The target was the bacterial transcriptional repressor NrdR.

Target sequence: MYCPHCSHPESRVLDTRIQKEGEIRRRRECLECKGRFSTVESVLHSYPHIIKKDGRREPFSKDKIKKGLQYACLKRPVSLAQIEHVVNKVSQYAMEHSKKEIAASALGHFIMRELRQLDDVAYIRFASVYRTFKDVHEFVEVLEGSDAPETIDTPTPTSALDH

Starting minibinder: GISWAAVDSGLDEMAEILRNPEDVEEFRPEYEESRRFLREYLAKVRLSPRIRRVLERMLEIIEEALQ

Computed backbone of the complex, before any changes:
């Protein structure tokens, strides 16, 4: 680990702490210049790229997803901790589906299911405002479930057995 | 399922948000794309009267915002 002050390759560890997500933070002192600095060790995540319907590729961004969720949940009884939990679930979903690419529509479907479990109003806002309206069929299916009583009598279609 | 009270509240909040020009401009391409999809969907797909009214309300809100 090169010193950021003098580039000497050796330092001693003064303190080690394990952060909440398993990251290792260390305070170090350079053996040459005695300068002090901090380092963080963390797992490198290999997130897939996001593929748009037009074939464009975007890098996966936890921060972009979090910002979109915060905006959808504005003035709603949804905590930052709940939003961060959804961001982590979306990240895991993306990594489990592919190491290279995931469709934007697949991420949108997953996010909408998670939002529906958190707050119906935030779900409607997200679906109404963001690019998830590219899949209007999913939104309509949710509305149909809200409108259709379980005991609807449907007229019996004409029998296939004519005499 | 989603309550129709939640649908009404979500649409009202959408209308309030989109009265702010800054919120419209931040996502204008997305709203223009949504307008195109809703117009096409409403023209091509059979819907129950209630669901059609909801989608028509969404389209009205977006069209006013994009003016």
């Amino acid at each position: 680990m090169y010193c950021p002050h003098c580039s000497h390759p050796e330092s001693r560890v003064l303190d080690t702490r394990i952060q909440k997500e398993g990251e290792i933070r260390r305070r170090r002192e350079c053996l040459e210049c005695k300068g002090r600095f901090s380092t963080v060790e963390s797992v490198l995540h290999s997130y897939p790229h996001i593929i748009k319907k037009d074939g464009r590729r975007e890098p996966f961004s936890k921060d972009k997803i979090k910002k979109g969720l915060q905006y959808a949940c504005l003035k709603r009884p949804v905590s930052l901790a709940q939003i961060e939990h959804v961001v982590n679930k979306v990240s895991q979903y993306a990594m489990e589906h592919s190491k290279k690419e995931i469709a934007a529509s697949a991420l949108g479907h997953f996010i909408m299911r998670e939002l529906r479990q958190l707050d119906d109003v935030a779900y409607i806002r997200f679906a109404s405002v963001y690019r998830t309206f590219k899949d209007v069929h999913e939104f309509v299916e949710v509305l149909e479930g809200s409108d259709a009583p379980e005991t609807i009598d449907t007229p019996t279609p004409t029998s296939a057995l004519d005499h | 399922g989603i309550s129709w009270a939640a649908v009404d509240s979500g649409l009202d909040e959408m209308a309030e948000i989109l009265r702010n020009p800054e919120d419209v401009e931040e996502f204008r391409p997305e709203y223009e794309e949504s307008r195109r999809f809703l117009r096409e969907y409403l023209a091509k797909v059979r819907l129950s009267p209630r669901i059609r009214r909801v989608l028509e309300r969404m389209l009205e809100i977006i069209e006013e915002a994009l003016q």

All structures and binding outcomes described here were computed, and none was measured.

In the first step, Glu13→Lys in helix 1 of the binder lowered predicted affinity and was rejected. The glutamate had lain against target Arg125 and formed a salt bridge with it. Lysine probably turned that attraction into repulsion, although the variant could not be placed reliably on the target.

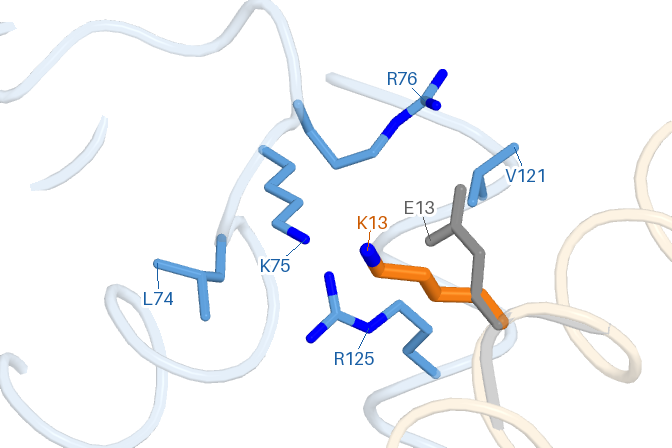
Glu13→Lys is overlaid on the earlier design's pose, with the old side chain in gray, the new one in orange and target residues, including Lys75, Arg76 and Arg125, in blue. In every panel, a dashed line is a polar contact in that particular model; the text counts only contacts that most of the models share.

Tyr41→Phe, in helix 2, was predicted to be harmless but brought no gain, so tyrosine stayed. Without its hydroxyl, the ring lost a hydrogen bond to target His137 and its packing against His137 and Val140, keeping only Val136. New contacts elsewhere, including a salt bridge from binder Glu16 to target Lys75, may have compensated.

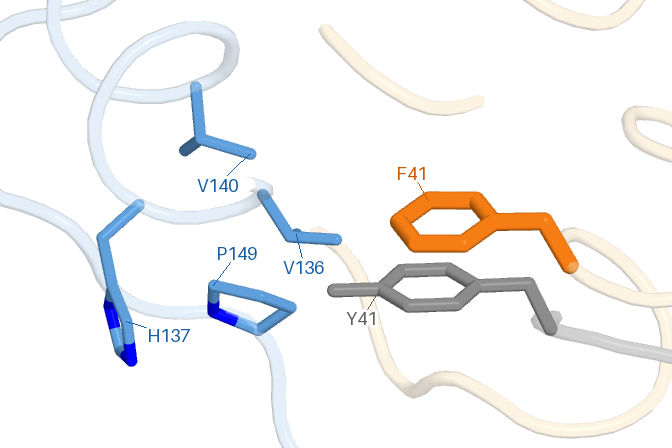
Tyr41→Phe is shown with target Val136, His137 and Val140.

Predicted affinity was also about level after Ile51→Ala in helix 3, which was not kept. The shorter side chain still met target Glu144 but no longer reached Leu143. Binder Ser48 gained hydrogen bonds to target Glu144, and binder Leu47 settled against target Val140, possibly offsetting the loss.

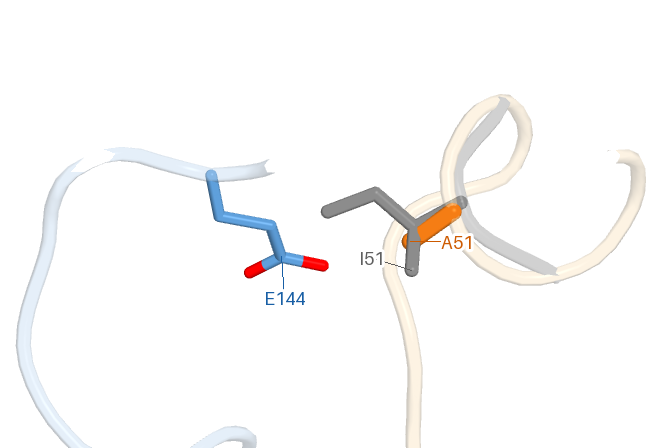
Ile51→Ala is shown beside target Glu144, with the old binder overlaid on the new pose.

The next step combined Ile2→Tyr in the N-terminal loop with Ile51→His, a pair that was predicted to impair binding and was discarded. Binder Ile2 had rested against target Asp120, Tyr123 and Val142, and binder Ile51 against target Leu143 and Glu144. More polar rings may have fitted these sites poorly, but the variant had no dependable pose, and neither substitution could be blamed alone.

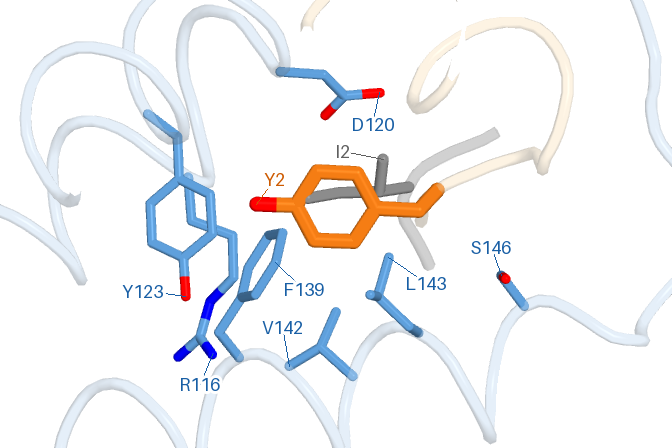
Ile2→Tyr is shown among target residues including Asp120, Tyr123 and Val142.

Ser34→Ala, in helix 2, made little difference to predicted binding and was not adopted. The serine had held no consistent contact with the target, which may explain why its hydroxyl was dispensable here. The placement of the alanine variant was uncertain.

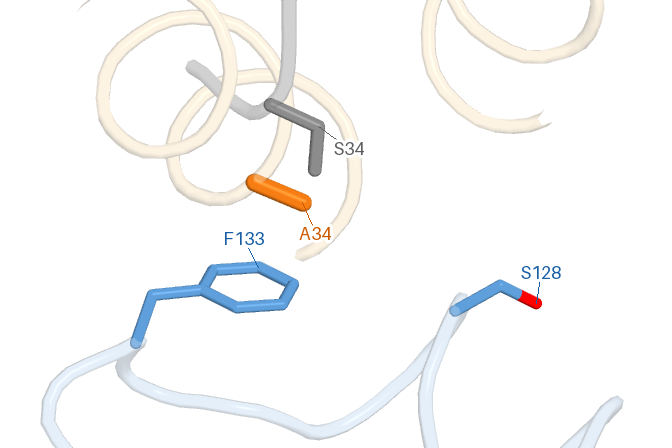
Ser34→Ala is shown with target Ser128 and Phe133.

With Met14→Gln in helix 1, predicted affinity rose, and the variant became the best design so far. Methionine had simply leaned on target Ser128, whereas glutamine hydrogen-bonded to it and lay along Arg125. An amide of similar length seemed a better match for these polar neighbors. Elsewhere, binder Trp4 gained a hydrogen bond to target Asp147 and binder Phe27 met target Lys67, while binder Glu13 lost its packing against Arg125.

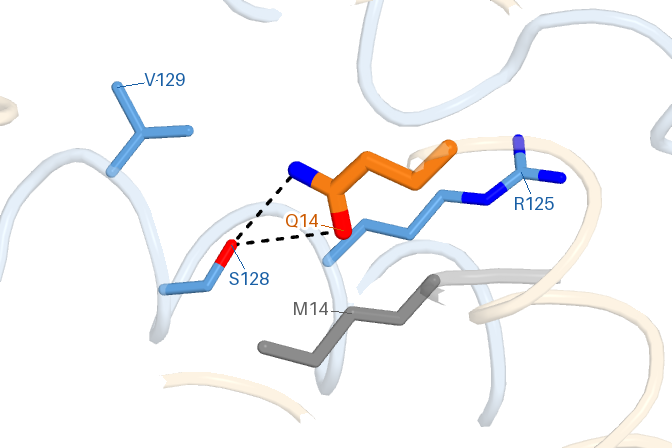
Met14→Gln is shown with target Arg125, Ser128 and Val129.

On this new background, Ala6→Ser in helix 1 was neutral by the score and was set aside. Alanine had only grazed target Val121, and serine made similarly faint contact with Asp120, Val121 and Ile124. The added hydroxyl found no hydrogen-bond partner on the target.

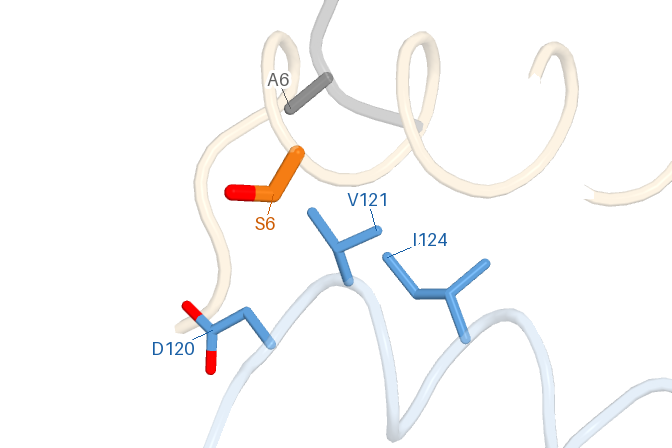
Ala6→Ser is shown near target Asp120, Val121 and Ile124.

Ser34→Asp was predicted to be harmful, and serine was retained. In the best design so far, this helix 2 residue brushed target Ser128, Val129 and Arg131. Because alanine had been tolerated, the likelier cost was a larger, charged group at close quarters, not the missing hydroxyl. No reliable pose was available to support that reading.

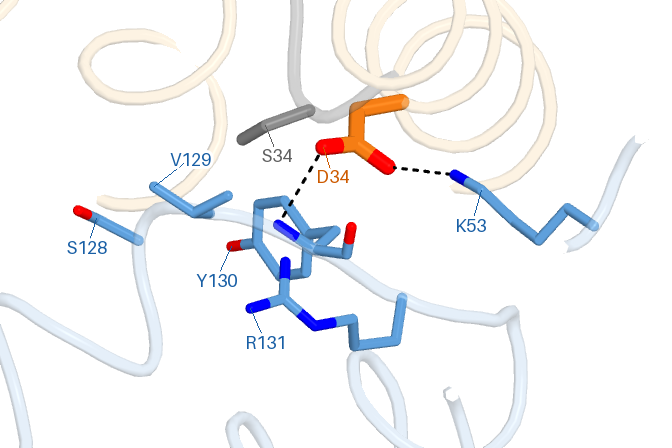
Ser34→Asp is shown with target residues including Ser128, Val129 and Arg131.

Val45→Phe, in the loop after helix 2, left predicted affinity essentially unchanged and was not carried forward. Valine had lacked a steady partner, whereas the ring lay against target Pro149 and Thr151. Binder Lys44 and Arg46 also formed backbone hydrogen bonds with target Ile152 and Glu150, respectively. These gains may have been canceled as binder Trp4 and Arg50 lost their polar links to target Asp147.

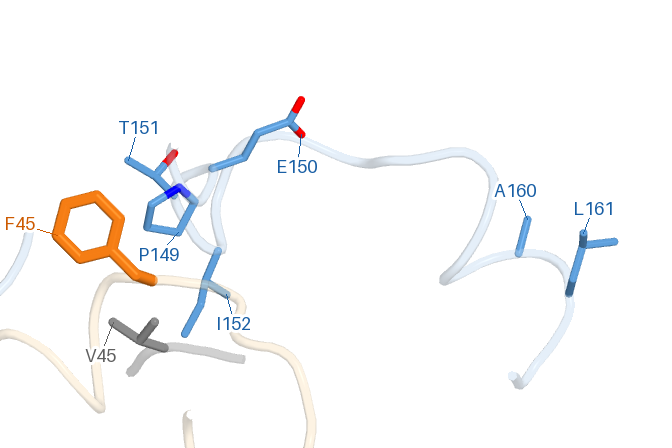
Val45→Phe is shown with target residues including Pro149, Glu150, Thr151 and Ile152.

The helix 2 substitution Tyr31→Phe was predicted to be harmless, though it did not displace the best design so far. Either ring sat against target Val129, suggesting that this nonpolar contact had no need of the hydroxyl.

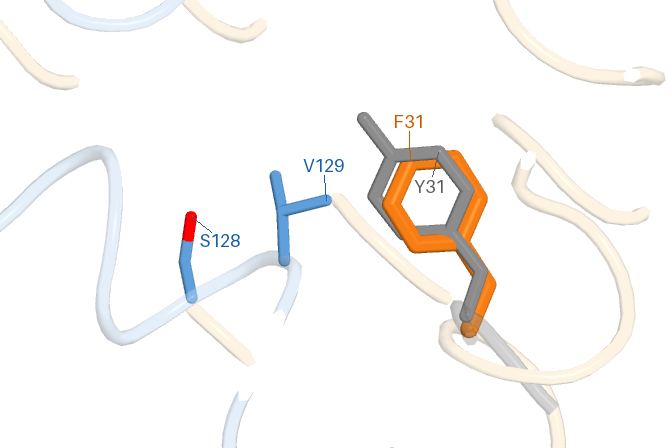
Tyr31→Phe is shown beside target Ser128 and Val129.

Asp23→Ile, also in helix 2, was predicted to improve binding and was kept. Aspartate had both touched and hydrogen-bonded to target Tyr71, while isoleucine offered packing alone. A branched hydrocarbon plausibly suited the aromatic ring better and avoided the cost of stripping water from a carboxylate. Binder Leu55 also gained contact with target Val140, although binder Trp4 and Arg50 lost their polar links to target Asp147.

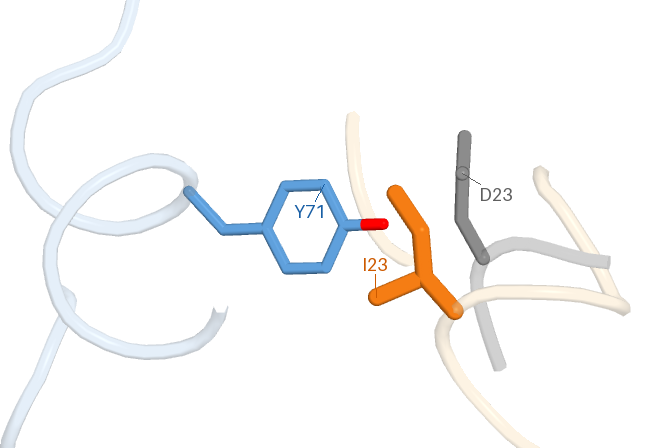
Asp23→Ile is shown with target Tyr71.

Further along helix 2, Glu40→Leu had no clear effect on predicted affinity and was dropped. Glutamate had rested against target Phe133. Despite being more hydrophobic, leucine did not take over that contact and only skimmed target Leu161.

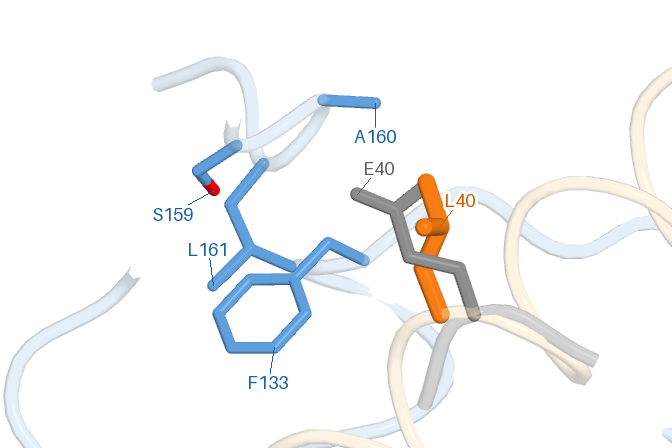
Glu40→Leu is shown with target residues including Phe133 and Leu161.

Pairing Ala6→Lys with Glu40→Leu gave a variant that was comparable by the score, and neither substitution was retained. The lysine formed a salt bridge with target Asp120 and lay against Val121, while the leucine had no stable partner. Binder Tyr41 and Leu55 lost contact with target His137 and Val140, respectively, which may have balanced the new ion pair.

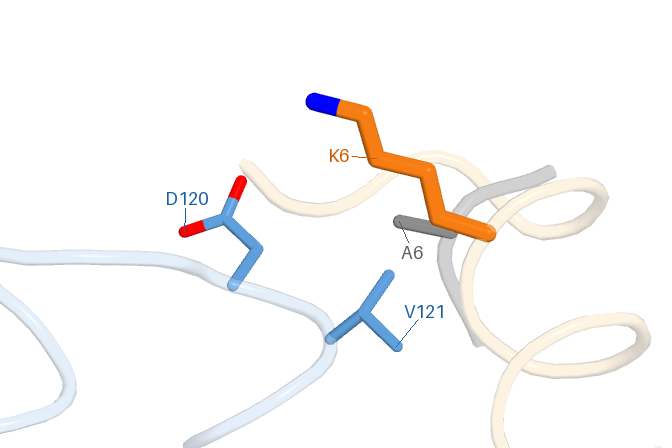
Ala6→Lys is shown beside target Asp120 and Val121.

Ile2→Val was expected neither to enhance nor to reduce affinity, so isoleucine remained. Valine gave up contact with target Arg116 and Ile124 but preserved Asp120, Tyr123 and Val142, and its backbone hydrogen-bonded to Ser146. The smaller branched side chain apparently filled enough of the site.

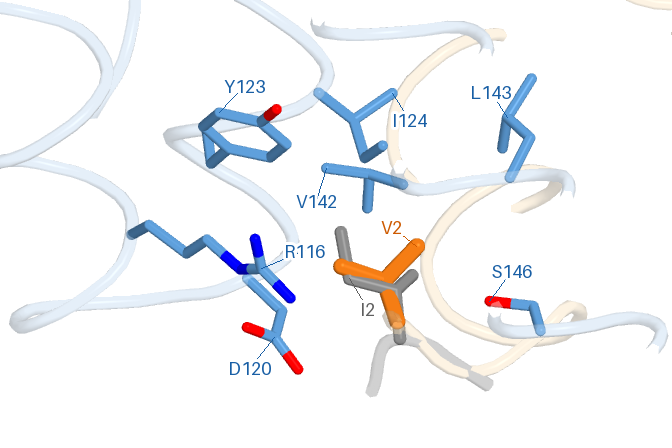
Ile2→Val is shown among target residues including Arg116, Asp120, Tyr123, Ile124 and Val142.

Ser9→Gln, in helix 1, was predicted to be helpful and was incorporated. Serine had scarcely reached target Val121, whereas glutamine packed against it. The benefit probably came from the longer side chain covering nonpolar surface, as no new hydrogen bond to the target appeared.

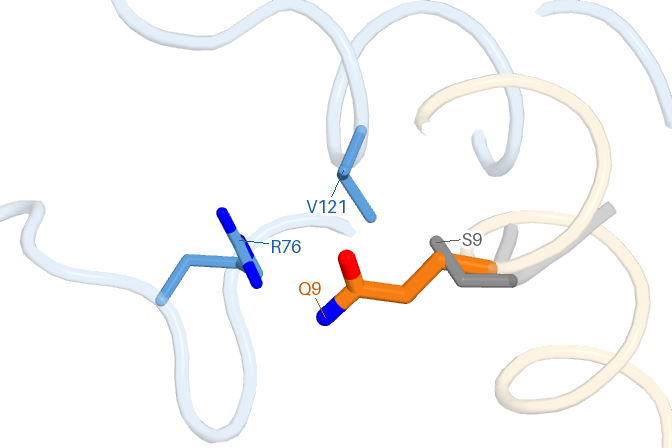
Ser9→Gln is shown with target Arg76 and Val121.

Together, Lys44→Arg in helix 2 and Ile62→Leu in helix 3 were superior by the score, and both were carried forward. Neither residue at binder position 44 engaged the target steadily. At position 62, a glancing contact with target Ser128 gave way to packing against Val129, perhaps because leucine branches further from the backbone. Binder Ser34 also gained a hydrogen bond to the backbone of target Arg131, while binder Leu47 lost contact with target Val140. The contribution of each substitution was not isolated.

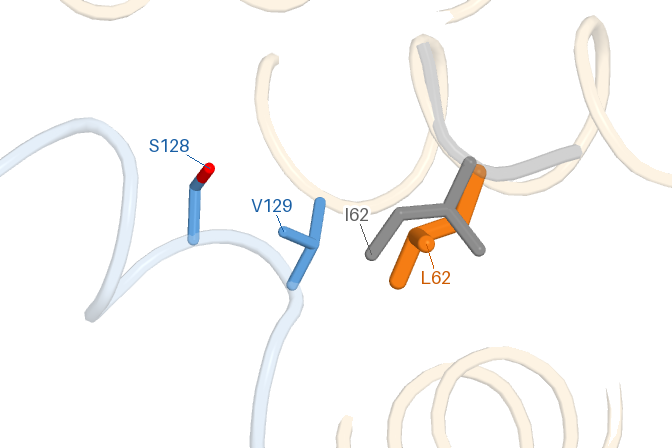
Ile62→Leu is shown beside target Ser128 and Val129.

Trp4→Arg and Glu13→Ser, introduced together in helix 1, were expected to enhance affinity and were accepted. Tryptophan had lain against target Leu143, Ser146 and Asp147, whereas arginine made no lasting contact. Serine replaced the glutamate's packing and salt bridge at target Arg125 with a hydrogen bond, engaging that residue without the like charge that lysine had brought. Binder Arg50 gained a hydrogen bond to the backbone of target Leu143, and binder Glu26 lost its packing against target Lys67. These contacts did not readily explain the gain, and neither substitution could be credited alone.

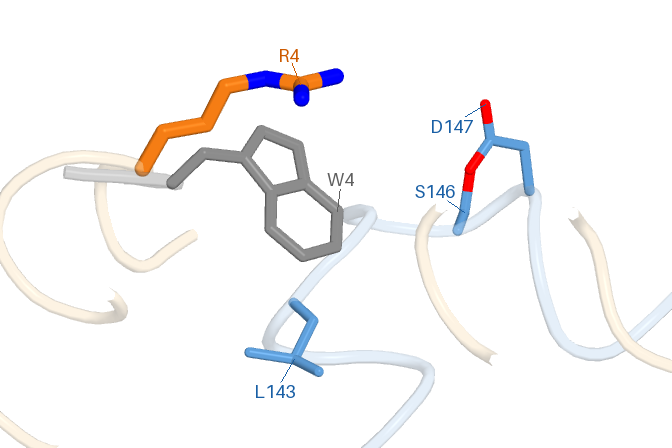
Trp4→Arg is shown with target Leu143, Ser146 and Asp147.

That variant was the best overall and was far superior to the starting design by the score. It carried Trp4→Arg, Ser9→Gln, Glu13→Ser, Met14→Gln, Asp23→Ile, Lys44→Arg and Ile62→Leu, and its interface was predicted with confidence.

Final minibinder: GISRAAVDQGLDSQAEILRNPEIVEEFRPEYEESRRFLREYLARVRLSPRIRRVLERMLEILEEALQ

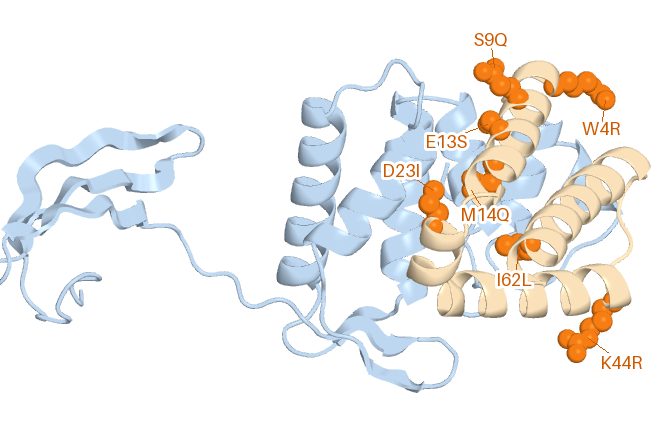
The whole final complex is shown with the target in pale blue, the binder in pale orange and the side chains that differ from the start as orange spheres.

Overall, the predictions favored a binder that covered NrdR's nonpolar surface with aliphatic and aromatic side chains. Binder Ile2, Val7 and Leu11 gathered around target Ile124, and binder Ile23 and Phe27 met target Tyr71, where a hydrophobic side chain at position 23 outperformed a hydrogen-bonding acid. Binder Tyr31 and Leu62 shared target Val129, and the rings of binder Phe37 and Tyr41 shared target Val136. From helix 3, binder Ile51, Val54, Leu55 and Met58 covered the patch around target Phe139 and Leu143.

Near target Val121, Arg125 and Ser128, the predictions favored neutral polar residues on the binder: glutamine at positions 9 and 14, and serine at 13, which was tested only alongside Arg4. Binder Glu26, Glu30 and Arg50 supplied salt bridges, the glutamates to target lysines and the arginine to target Glu144. The changes to avoid were a positive charge at binder position 13, an acid in place of the small neutral residue at 34, and the combination of polar rings at 2 and 51. Extra contacts from positions 6 and 45 brought no predicted advantage in the variants tried.